# Side-chain replacements in a minibinder against Prevotella GldH

The target was the gliding motility-associated lipoprotein GldH from Prevotella.

Target sequence: MLILMAAQLVLTGCSRQTVYSHYENIGTEGWERRDSVAYVVPVRKGGTFEEEVGIRSTRIYPYMNIALIVSQEAQPSGAHRQDTVYMNLTDEKGHGEGEGVSYRQLTAPVSRIQLQDGDTLRVSIRHYMHRENLPGIKDVGFSMTRADEG

Starting binder sequence: SVEEDMKDIKEIFEELMEFARKQIAENEKIGNPAAKAEIARLRQNMELVRAFYEDQMRRLKAQ

A model of the two together, with the target as the first chain:
Amino acid sequence: MLILMAAQLVLTGCSRQTVYSHYENIGTEGWERRDSVAYVVPVRKGGTFEEEVGIRSTRIYPYMNIALIVSQEAQPSGAHRQDTVYMNLTDEKGHGEGEGVSYRQLTAPVSRIQLQDGDTLRVSIRHYMHRENLPGIKDVGFSMTRADEG
Amino acid sequence: SVEEDMKDIKEIFEELMEFARKQIAENEKIGNPAAKAEIARLRQNMELVRAFYEDQMRRLKAQ
Repeated sequence: MLILMAAQLVLTGCSRQTVYSHYENIGTEGWERRDSVAYVVPVRKGGTFEEEVGIRSTRIYPYMNIALIVSQEAQPSGAHRQDTVYMNLTDEKGHGEGEGVSYRQLTAPVSRIQLQDGDTLRVSIRHYMHRENLPGIKDVGFSMTRADEG
Repeated sequence: SVEEDMKDIKEIFEELMEFARKQIAENEKIGNPAAKAEIARLRQNMELVRAFYEDQMRRLKAQ
């Protein structure tokens, strides 16, 4: 067990297979539910990719969780999907006492997607919170990492 | 307005549940172990979506 876990850490730490990573800023006036955050990912070499979303929140974020809707469409291959991602933003300390820390960052997996050579993947992310204008989100990220064969 | 928020939240909920039901039906046709695992994941996700939807609607109605 431990030997296999150590080997996995080494292999992961030596791999630089992230092919896209971008955080898009949300304005200080808040994130409207109907305003999707968009990402355009050109894919020169196809394959299987693991996808993550990220949230950086500030101390004024009023909820213990966040729900995101992630929509994706690849052209020209035509692949598309829609996923819901739930994140628990609870800090066990719960007091935000990290001086010099202006935000908390969390990531969560979205999906594993197969893309073809020359695809362009268009991703949009919107929130699904009951408040239309969501305060306290600094930015929203999307990243893709090429999965090893298989 | 609260009415617009409730309408938006309900419409999104219905879209998410419909998409999940379709994905479950497709995986049921496949029937292999990976498809069965995906069905379980989709069902769990649908339960979370419903719980979240009900909580959000409750908060809106309390306004």

All structures and binding effects described here were predicted by computation, and none was measured in the laboratory.

## The surface around target Tyr128 and His130

The first design changed Phe52 to Asp in the binder's second helix, where the ring had rested against target Asn65, Ala67, Tyr86, Tyr128 and Met129. Against the target, this variant was predicted to perform far worse than the starting binder, which remained the baseline. It could not be placed reliably on GldH, probably because a carboxylate is costly to strip of water and bury in a largely nonpolar patch.

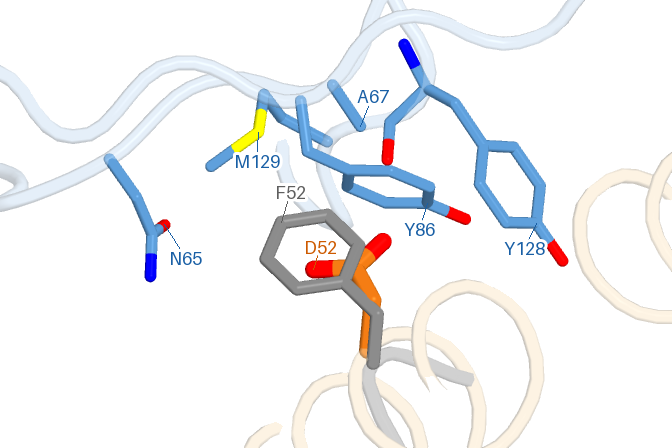
Binder Phe52 to Asp is overlaid on the earlier pose, with the old side chain gray, the new one orange, and target Asn65, Ala67, Tyr86, Tyr128 and Met129 blue. Here and below, any dashes link polar atoms that lie close in one sampled model; the description keeps to bonds found in a majority of the models.

The next design combined Phe13 to Tyr in the first helix with Arg59 to Val in the second. The backbone of Phe13 had hydrogen-bonded to target Tyr128, and Arg59 had lain against target His130. The predicted outcome was a gain in binding, and both replacements entered the baseline. Tyr13 only grazed Tyr128 and Val59 kept the His130 contact, while binder Phe19 reached target His80 and the backbone of binder Leu48 bonded to target Tyr86. The helices may have settled more favorably, although neither replacement could be credited alone.

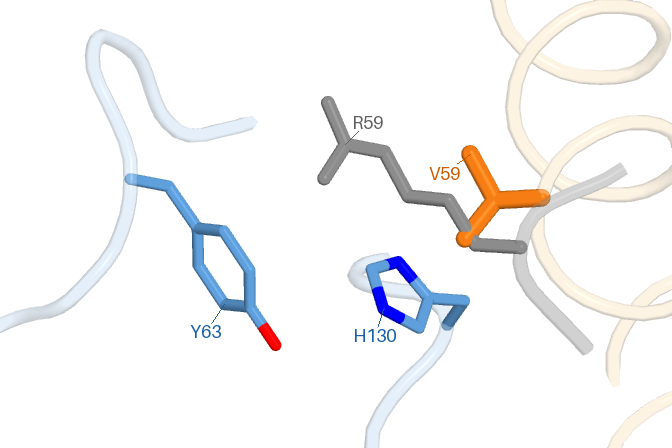
Binder Arg59 to Val is shown with target Tyr63 and His130.

Asp5 to Asn was then paired with Gln63 to Ser. Asp5, early in the first helix, had formed a salt bridge with target Arg33 near the like-charged target Glu132, and the terminal Gln63 had brushed target His130. This variant was expected to leave the binder less able to bind. Asn5 hydrogen-bonded to Arg33 and the His130 backbone, whereas Ser63 made no lasting contact. Neutral hydrogen bonds may have been a poor exchange for the salt bridge.

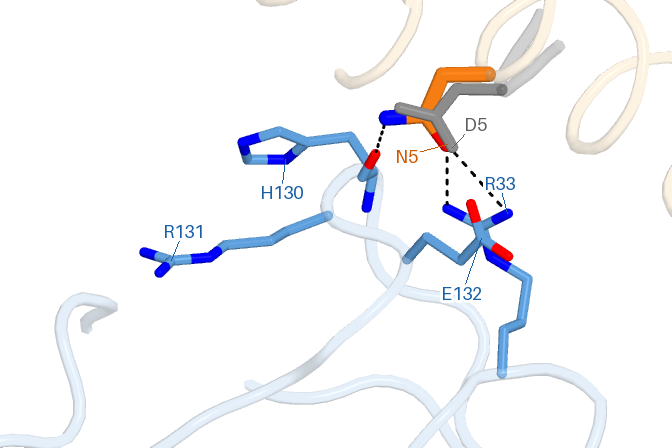
Binder Asp5 to Asn is shown with target Arg33, His130, Arg131 and Glu132.

Another design joined Asp5 to Asn, again removing the charged partner of target Arg33, with Asn45 to Leu, at a second-helix position that had lightly touched target Thr84. The computed consequence was greatly weakened binding. No dependable bound arrangement emerged. Losing a polar group at position 45 may have compounded the loss of the salt bridge.

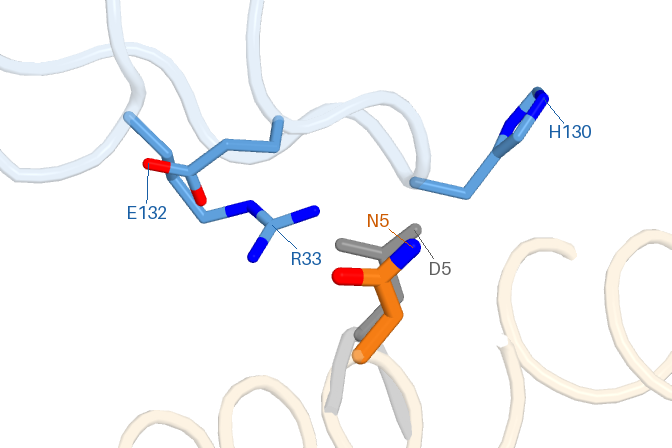
Binder Asp5 to Asn is overlaid on the earlier pose beside target Arg33, His130 and Glu132.

Tyr13 to Gly and Phe19 to Ala together removed two rings from the first helix. Tyr13 had skimmed target Tyr128, and Phe19 had covered target His80, Arg81 and Gln82. What the pair did to predicted binding was weaken it. The Gly13 backbone bonded to Tyr128, but Ala19 had no steady partner, and binder Ile9 lost its packing against target Arg33. Both the missing Phe19 surface and the tendency of glycine to loosen helices could have contributed.

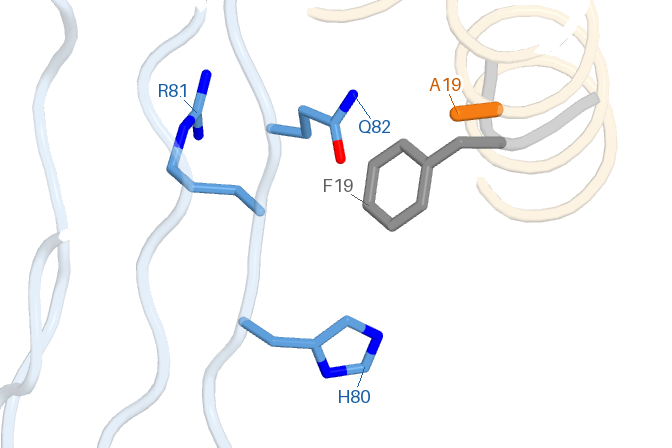
Binder Phe19 to Ala is shown with target His80, Arg81 and Gln82.

Tyr13 to Glu altered only the binder residue at the fringe of target Tyr128. The replacement was predicted to be strongly destabilizing for binding, and the modelled complex was uncertain. So marginal a contact did not explain so large a loss, although added negative charge may have been unfavorable at the edge of the interface or within the binder's own fold.

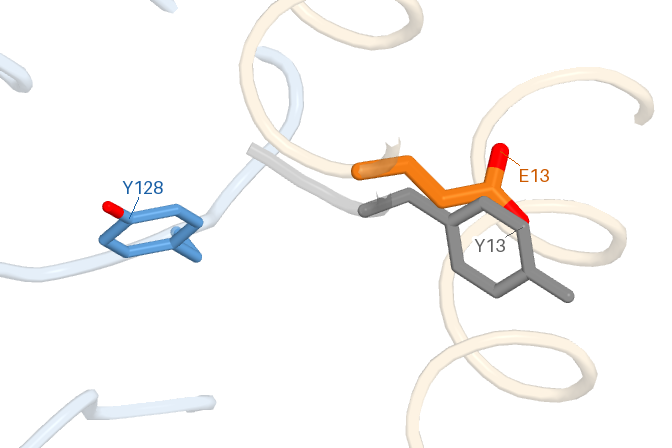
Binder Tyr13 to Glu is shown beside target Tyr128.

Asp5 to Leu and Leu60 to Lys changed both ends of the binder, where Asp5 had paired with target Arg33 and Leu60 had leaned on target His130. This variant was predicted to perform far worse than the baseline. Its contacts could not be assigned with confidence. Leucine cannot form a salt bridge, and lysine may have packed less well against the histidine, but the two effects were not separated.

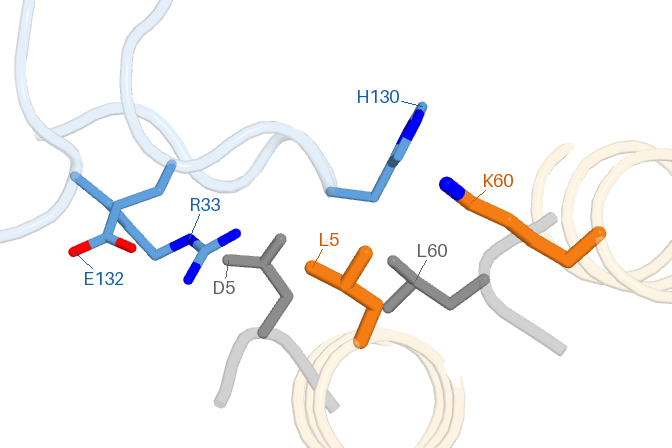
Binder Asp5 to Leu and Leu60 to Lys are shown with target Arg33, His130 and Glu132.

## The target strands bearing Ile69, Gln82 and Tyr86

Leu16 to Val shortened a side chain in the middle of the first helix that had touched target Ile69 and Gln82. The modelled outcome was a loss of binding. Val16 retained Ile69 but no longer reached Gln82, and the bond from binder Leu48 to target Tyr86 disappeared. The length of leucine probably helped it span the two strand residues, and valine is also less suited to a helix.

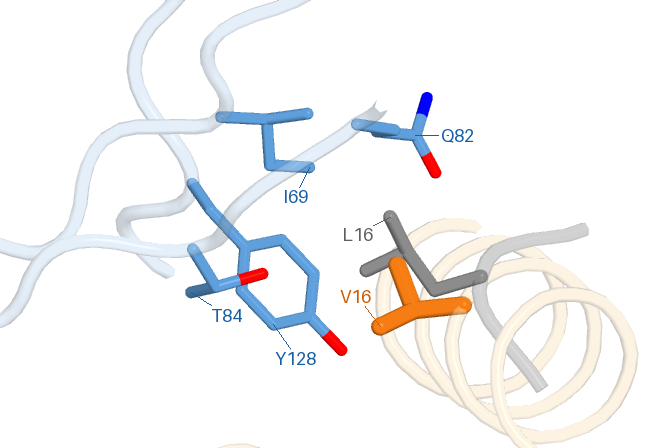
Binder Leu16 to Val is shown with target Ile69, Gln82, Thr84 and Tyr128.

Phe19 to Leu was combined with Val49 to Ile. Phe19 had lain across target His80, Arg81 and Gln82, while Val49, in the second helix, had contacted target Thr84 and bonded through its backbone to target Tyr86. The resulting binder was expected to be less able to bind. Leu19 kept only Gln82, and Ile49 made just glancing contact with Gln82 and Thr84. Poorer packing at these positions apparently outweighed gains elsewhere, including a salt bridge from binder Asp8 to target Arg34.

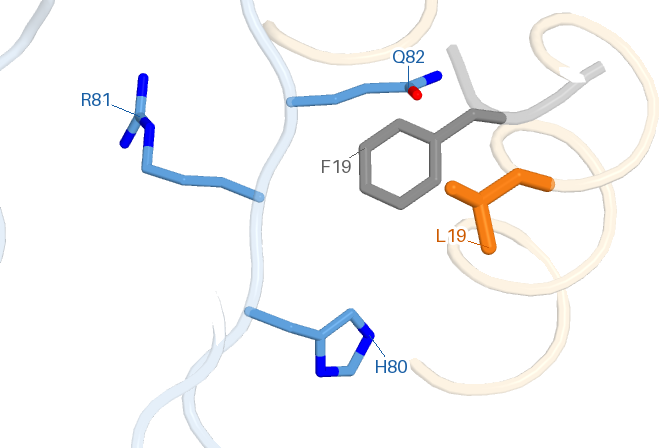
Binder Phe19 to Leu is shown with target His80, Arg81 and Gln82.

Further along the first helix, Gln23 to Lys replaced a residue that had scarcely reached target His80. The predicted consequence was essentially preserved binding, and the baseline kept glutamine. Lys23 hydrogen-bonded to the His80 backbone, but a peripheral bond of this kind competes with water and probably added little.

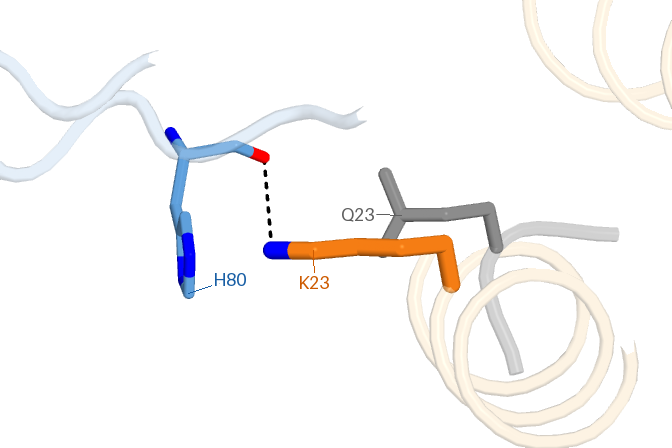
Binder Gln23 to Lys is shown beside target His80.

Phe52 to Ile exchanged the binder ring seated on target Ala67, Tyr86, Tyr128 and Met129 for a smaller, branched hydrocarbon. Its effect on computed binding was to strengthen it greatly, and Ile52 was carried forward. Isoleucine kept all of those partners except Met129. Binder Gln56 now packed against Met129 and bonded to the Tyr128 backbone, and binder Gln23 bonded to target His80. A compact nonpolar residue may have let the helix seat more closely while still covering the patch, as aspartate presumably could not. The bond from binder Leu48 to Tyr86 was lost here too, suggesting that it was dispensable.

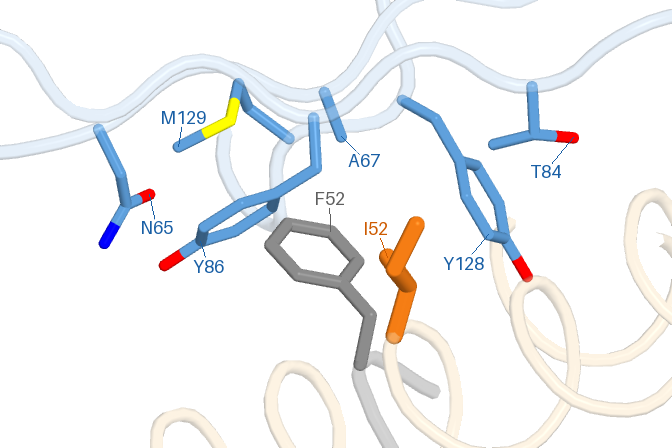
Binder Phe52 to Ile is shown with target Asn65, Ala67, Thr84, Tyr86, Tyr128 and Met129.

## The target loops bearing Arg33 and Tyr128

Ile9 to Trp and Gln56 to Phe placed an aromatic residue on each helix. Ile9 had fitted against target Arg33, Tyr128 and His130. Gln56 had contacted target Met129 and His130, with hydrogen bonds to the His130 side chain and to the backbone of Tyr128 and His130. The pair was predicted to be severely destabilizing for binding, and no credible complex was obtained. Tryptophan may have crowded the loops, and a phenylalanine side chain could not supply the glutamine's hydrogen bonds.

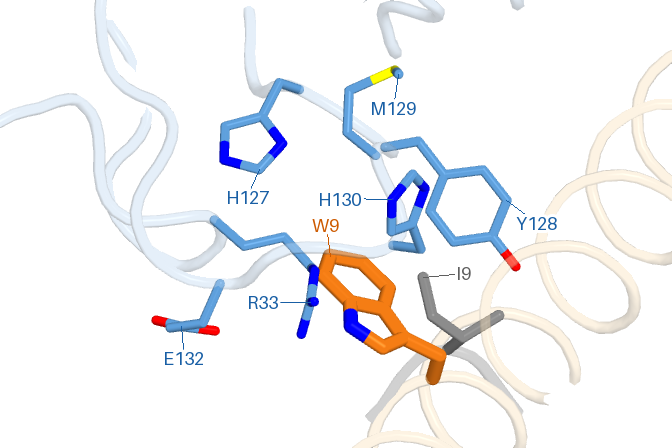
Binder Ile9 to Trp is overlaid on the earlier pose among target Arg33, His127, Tyr128, Met129, His130 and Glu132.

Ile12 to Lys was tested with Val49 to Ser. Ile12, in the first helix, had nestled against target Arg33, Arg126 and Tyr128, and Val49 against target Thr84. In the prediction, this design performed far worse than the baseline. The binder adopted a different pose, in which Lys12 touched Tyr128 but lay near the positive Arg33, and Ser49 only brushed target Tyr86. Charge repulsion and reduced nonpolar packing were both plausible causes.

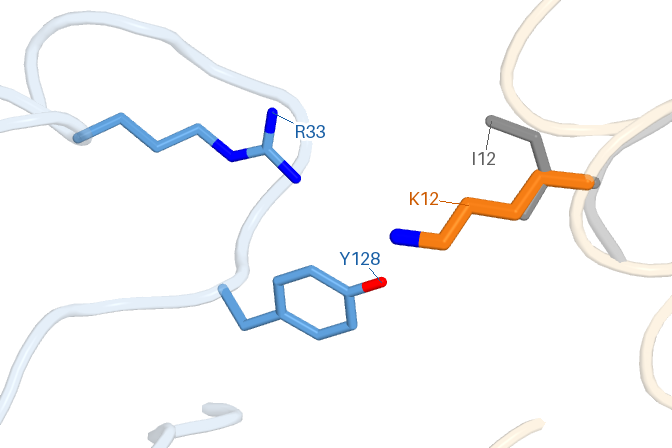
Binder Ile12 to Lys is shown with target Arg33 and Tyr128, with the earlier binder overlaid on the variant's pose.

## The strand around target Asp83 and Thr84

Asn45 to Gln lengthened by one methylene a binder side chain that, in this baseline, hydrogen-bonded to the backbone of target Thr84. The predicted outcome was a gain in binding, and Gln45 joined the baseline. It kept the hydrogen bond and also packed against target Asp83, so the extra length seemed to add contact without sacrificing the amide's role.

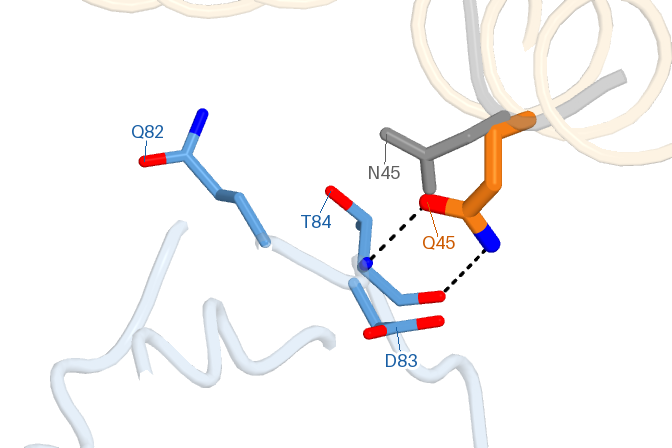
Binder Asn45 to Gln is shown with target Gln82, Asp83 and Thr84.

Arg41 to Asp and Gln45 to Tyr altered successive turns of the second helix. Arg41 had formed a salt bridge with target Asp83 close to the like-charged target Arg81, and Gln45 had engaged target Asp83 and Thr84. The variant was expected to leave the binder far less able to bind, and its position on the target was unresolved. Asp41 would probably have repelled Asp83, while tyrosine may have been too bulky to reproduce the amide's bond.

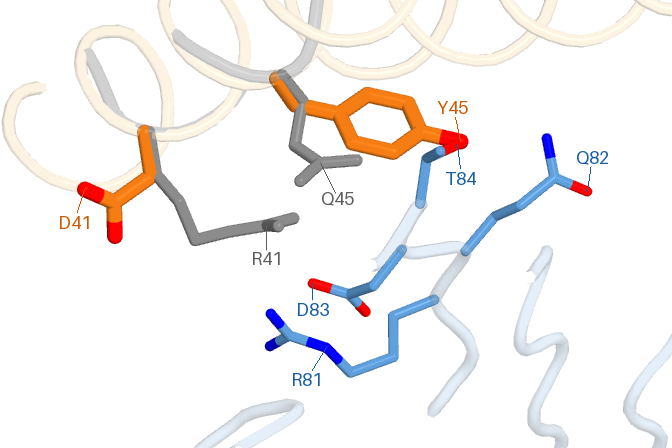
Binder Arg41 to Asp and Gln45 to Tyr are overlaid on the earlier pose beside target Arg81, Gln82, Asp83 and Thr84.

Gln45 to Ser, made alone, shortened the binder residue that lay on target Asp83 and bonded to the backbone of target Thr84. The modelled consequence was much weaker binding, with no trustworthy placement of the binder. Serine was probably too short to reach the strand, which suggested that polarity alone was insufficient.

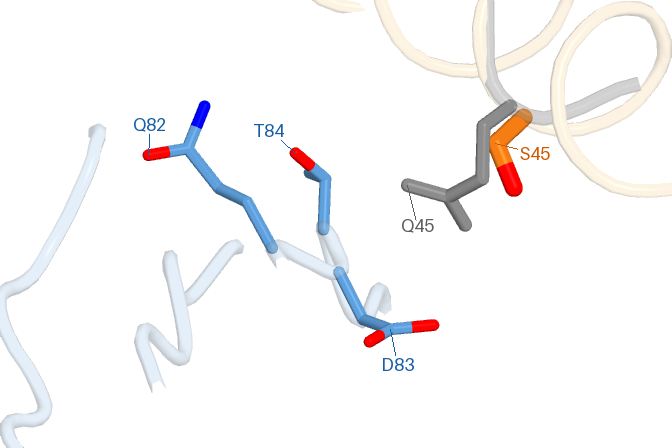
Binder Gln45 to Ser is overlaid on the earlier pose beside target Gln82, Asp83 and Thr84.

Arg41 to Tyr and Gln45 to His replaced the binder residues that supplied the salt bridge to target Asp83 and the bond to the backbone of target Thr84. What they did to computed binding was weaken it. Tyr41 hydrogen-bonded to Asp83, and His45 rested on Asp83 and Thr84 without the backbone bond. These contacts apparently compensated only in part for the ones they displaced.

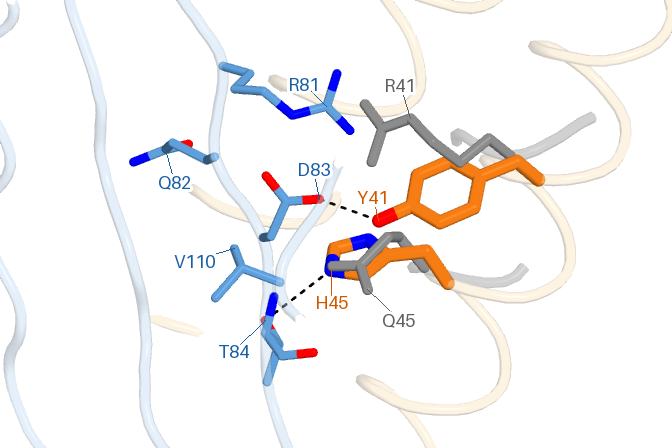
Binder Arg41 to Tyr and Gln45 to His are shown with target Arg81, Gln82, Asp83, Thr84 and Val110.

Leu16 to Arg was paired with Leu60 to Tyr. Leu16 had spanned target Ile69 and Gln82, and Leu60 had contacted target His130. The design was predicted to be strongly destabilizing for binding. Both new residues nevertheless kept those partners, with Arg16 adding hydrogen bonds to target Gln82 and Thr84, and Tyr60 to the His130 backbone. Binder Leu48 gained contact with Thr84, while binder Ile12 lost target Arg126. The contacts did not account for the result, although burying a charge beside Ile69 may have been costly.

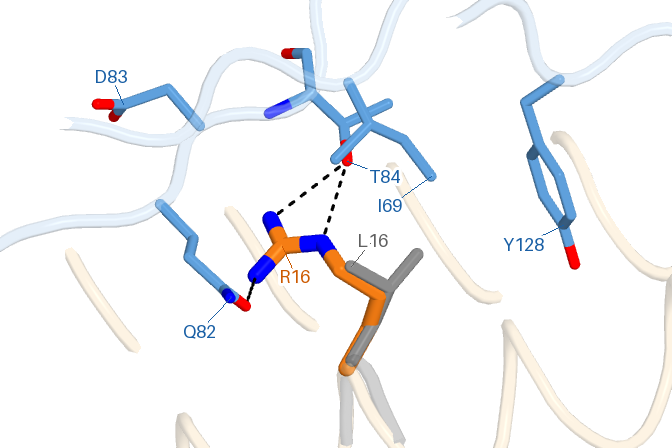
Binder Leu16 to Arg is shown with target Ile69, Gln82, Asp83, Thr84 and Tyr128.

## The interface as a whole

The best design of the series carried Phe13 to Tyr, Asn45 to Gln, Phe52 to Ile and Arg59 to Val. It was predicted to bind far better than the starting binder, and its interface was modelled with confidence.

Final binder sequence: SVEEDMKDIKEIYEELMEFARKQIAENEKIGNPAAKAEIARLRQQMELVRAIYEDQMRVLKAQ

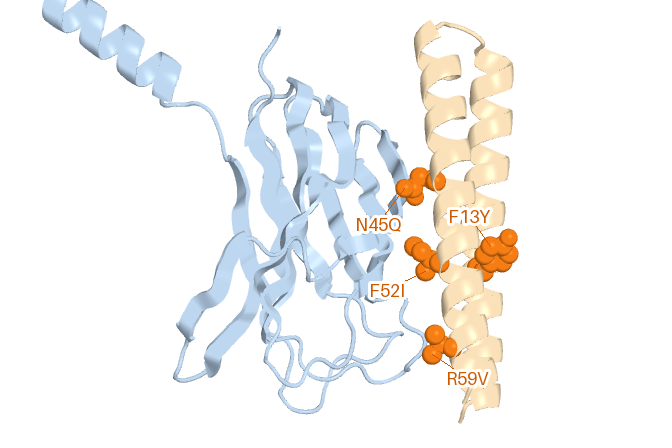
The final complex is shown with the target pale blue, the binder pale orange, and side chains that differ from the start as orange spheres.

On the binder's second helix, the predictions favored a compact hydrophobic residue at position 52, against target Ala67, Tyr86 and Tyr128, and a long amide at position 45, reaching target Asp83 and the Thr84 backbone. On the first helix, they favored leucine over valine at position 16, across target Ile69 and Gln82. Each of these preferences was isolated by a single replacement.

Paired replacements gave less direct support for the remaining positions. They favored keeping the packing of binder Ile9 and Ile12 near target Tyr128, Phe19 over target His80 to Gln82, Val49 on target Thr84, and Val59 and Leu60 on target His130. The preferred polar partners were binder Asp5 for target Arg33, binder Arg41 for target Asp83, and binder Gln56 for the backbone of the target's His130 loop.

The predictions disfavored acidic residues at binder positions 13 and 52 and a short side chain at 45, along with designs that put positive charges at 12, 16 or 60 or large rings at 9 and 56. Overall, they favored side chains whose size and polarity matched the local surface, and additional hydrogen bonds did not by themselves improve predicted binding.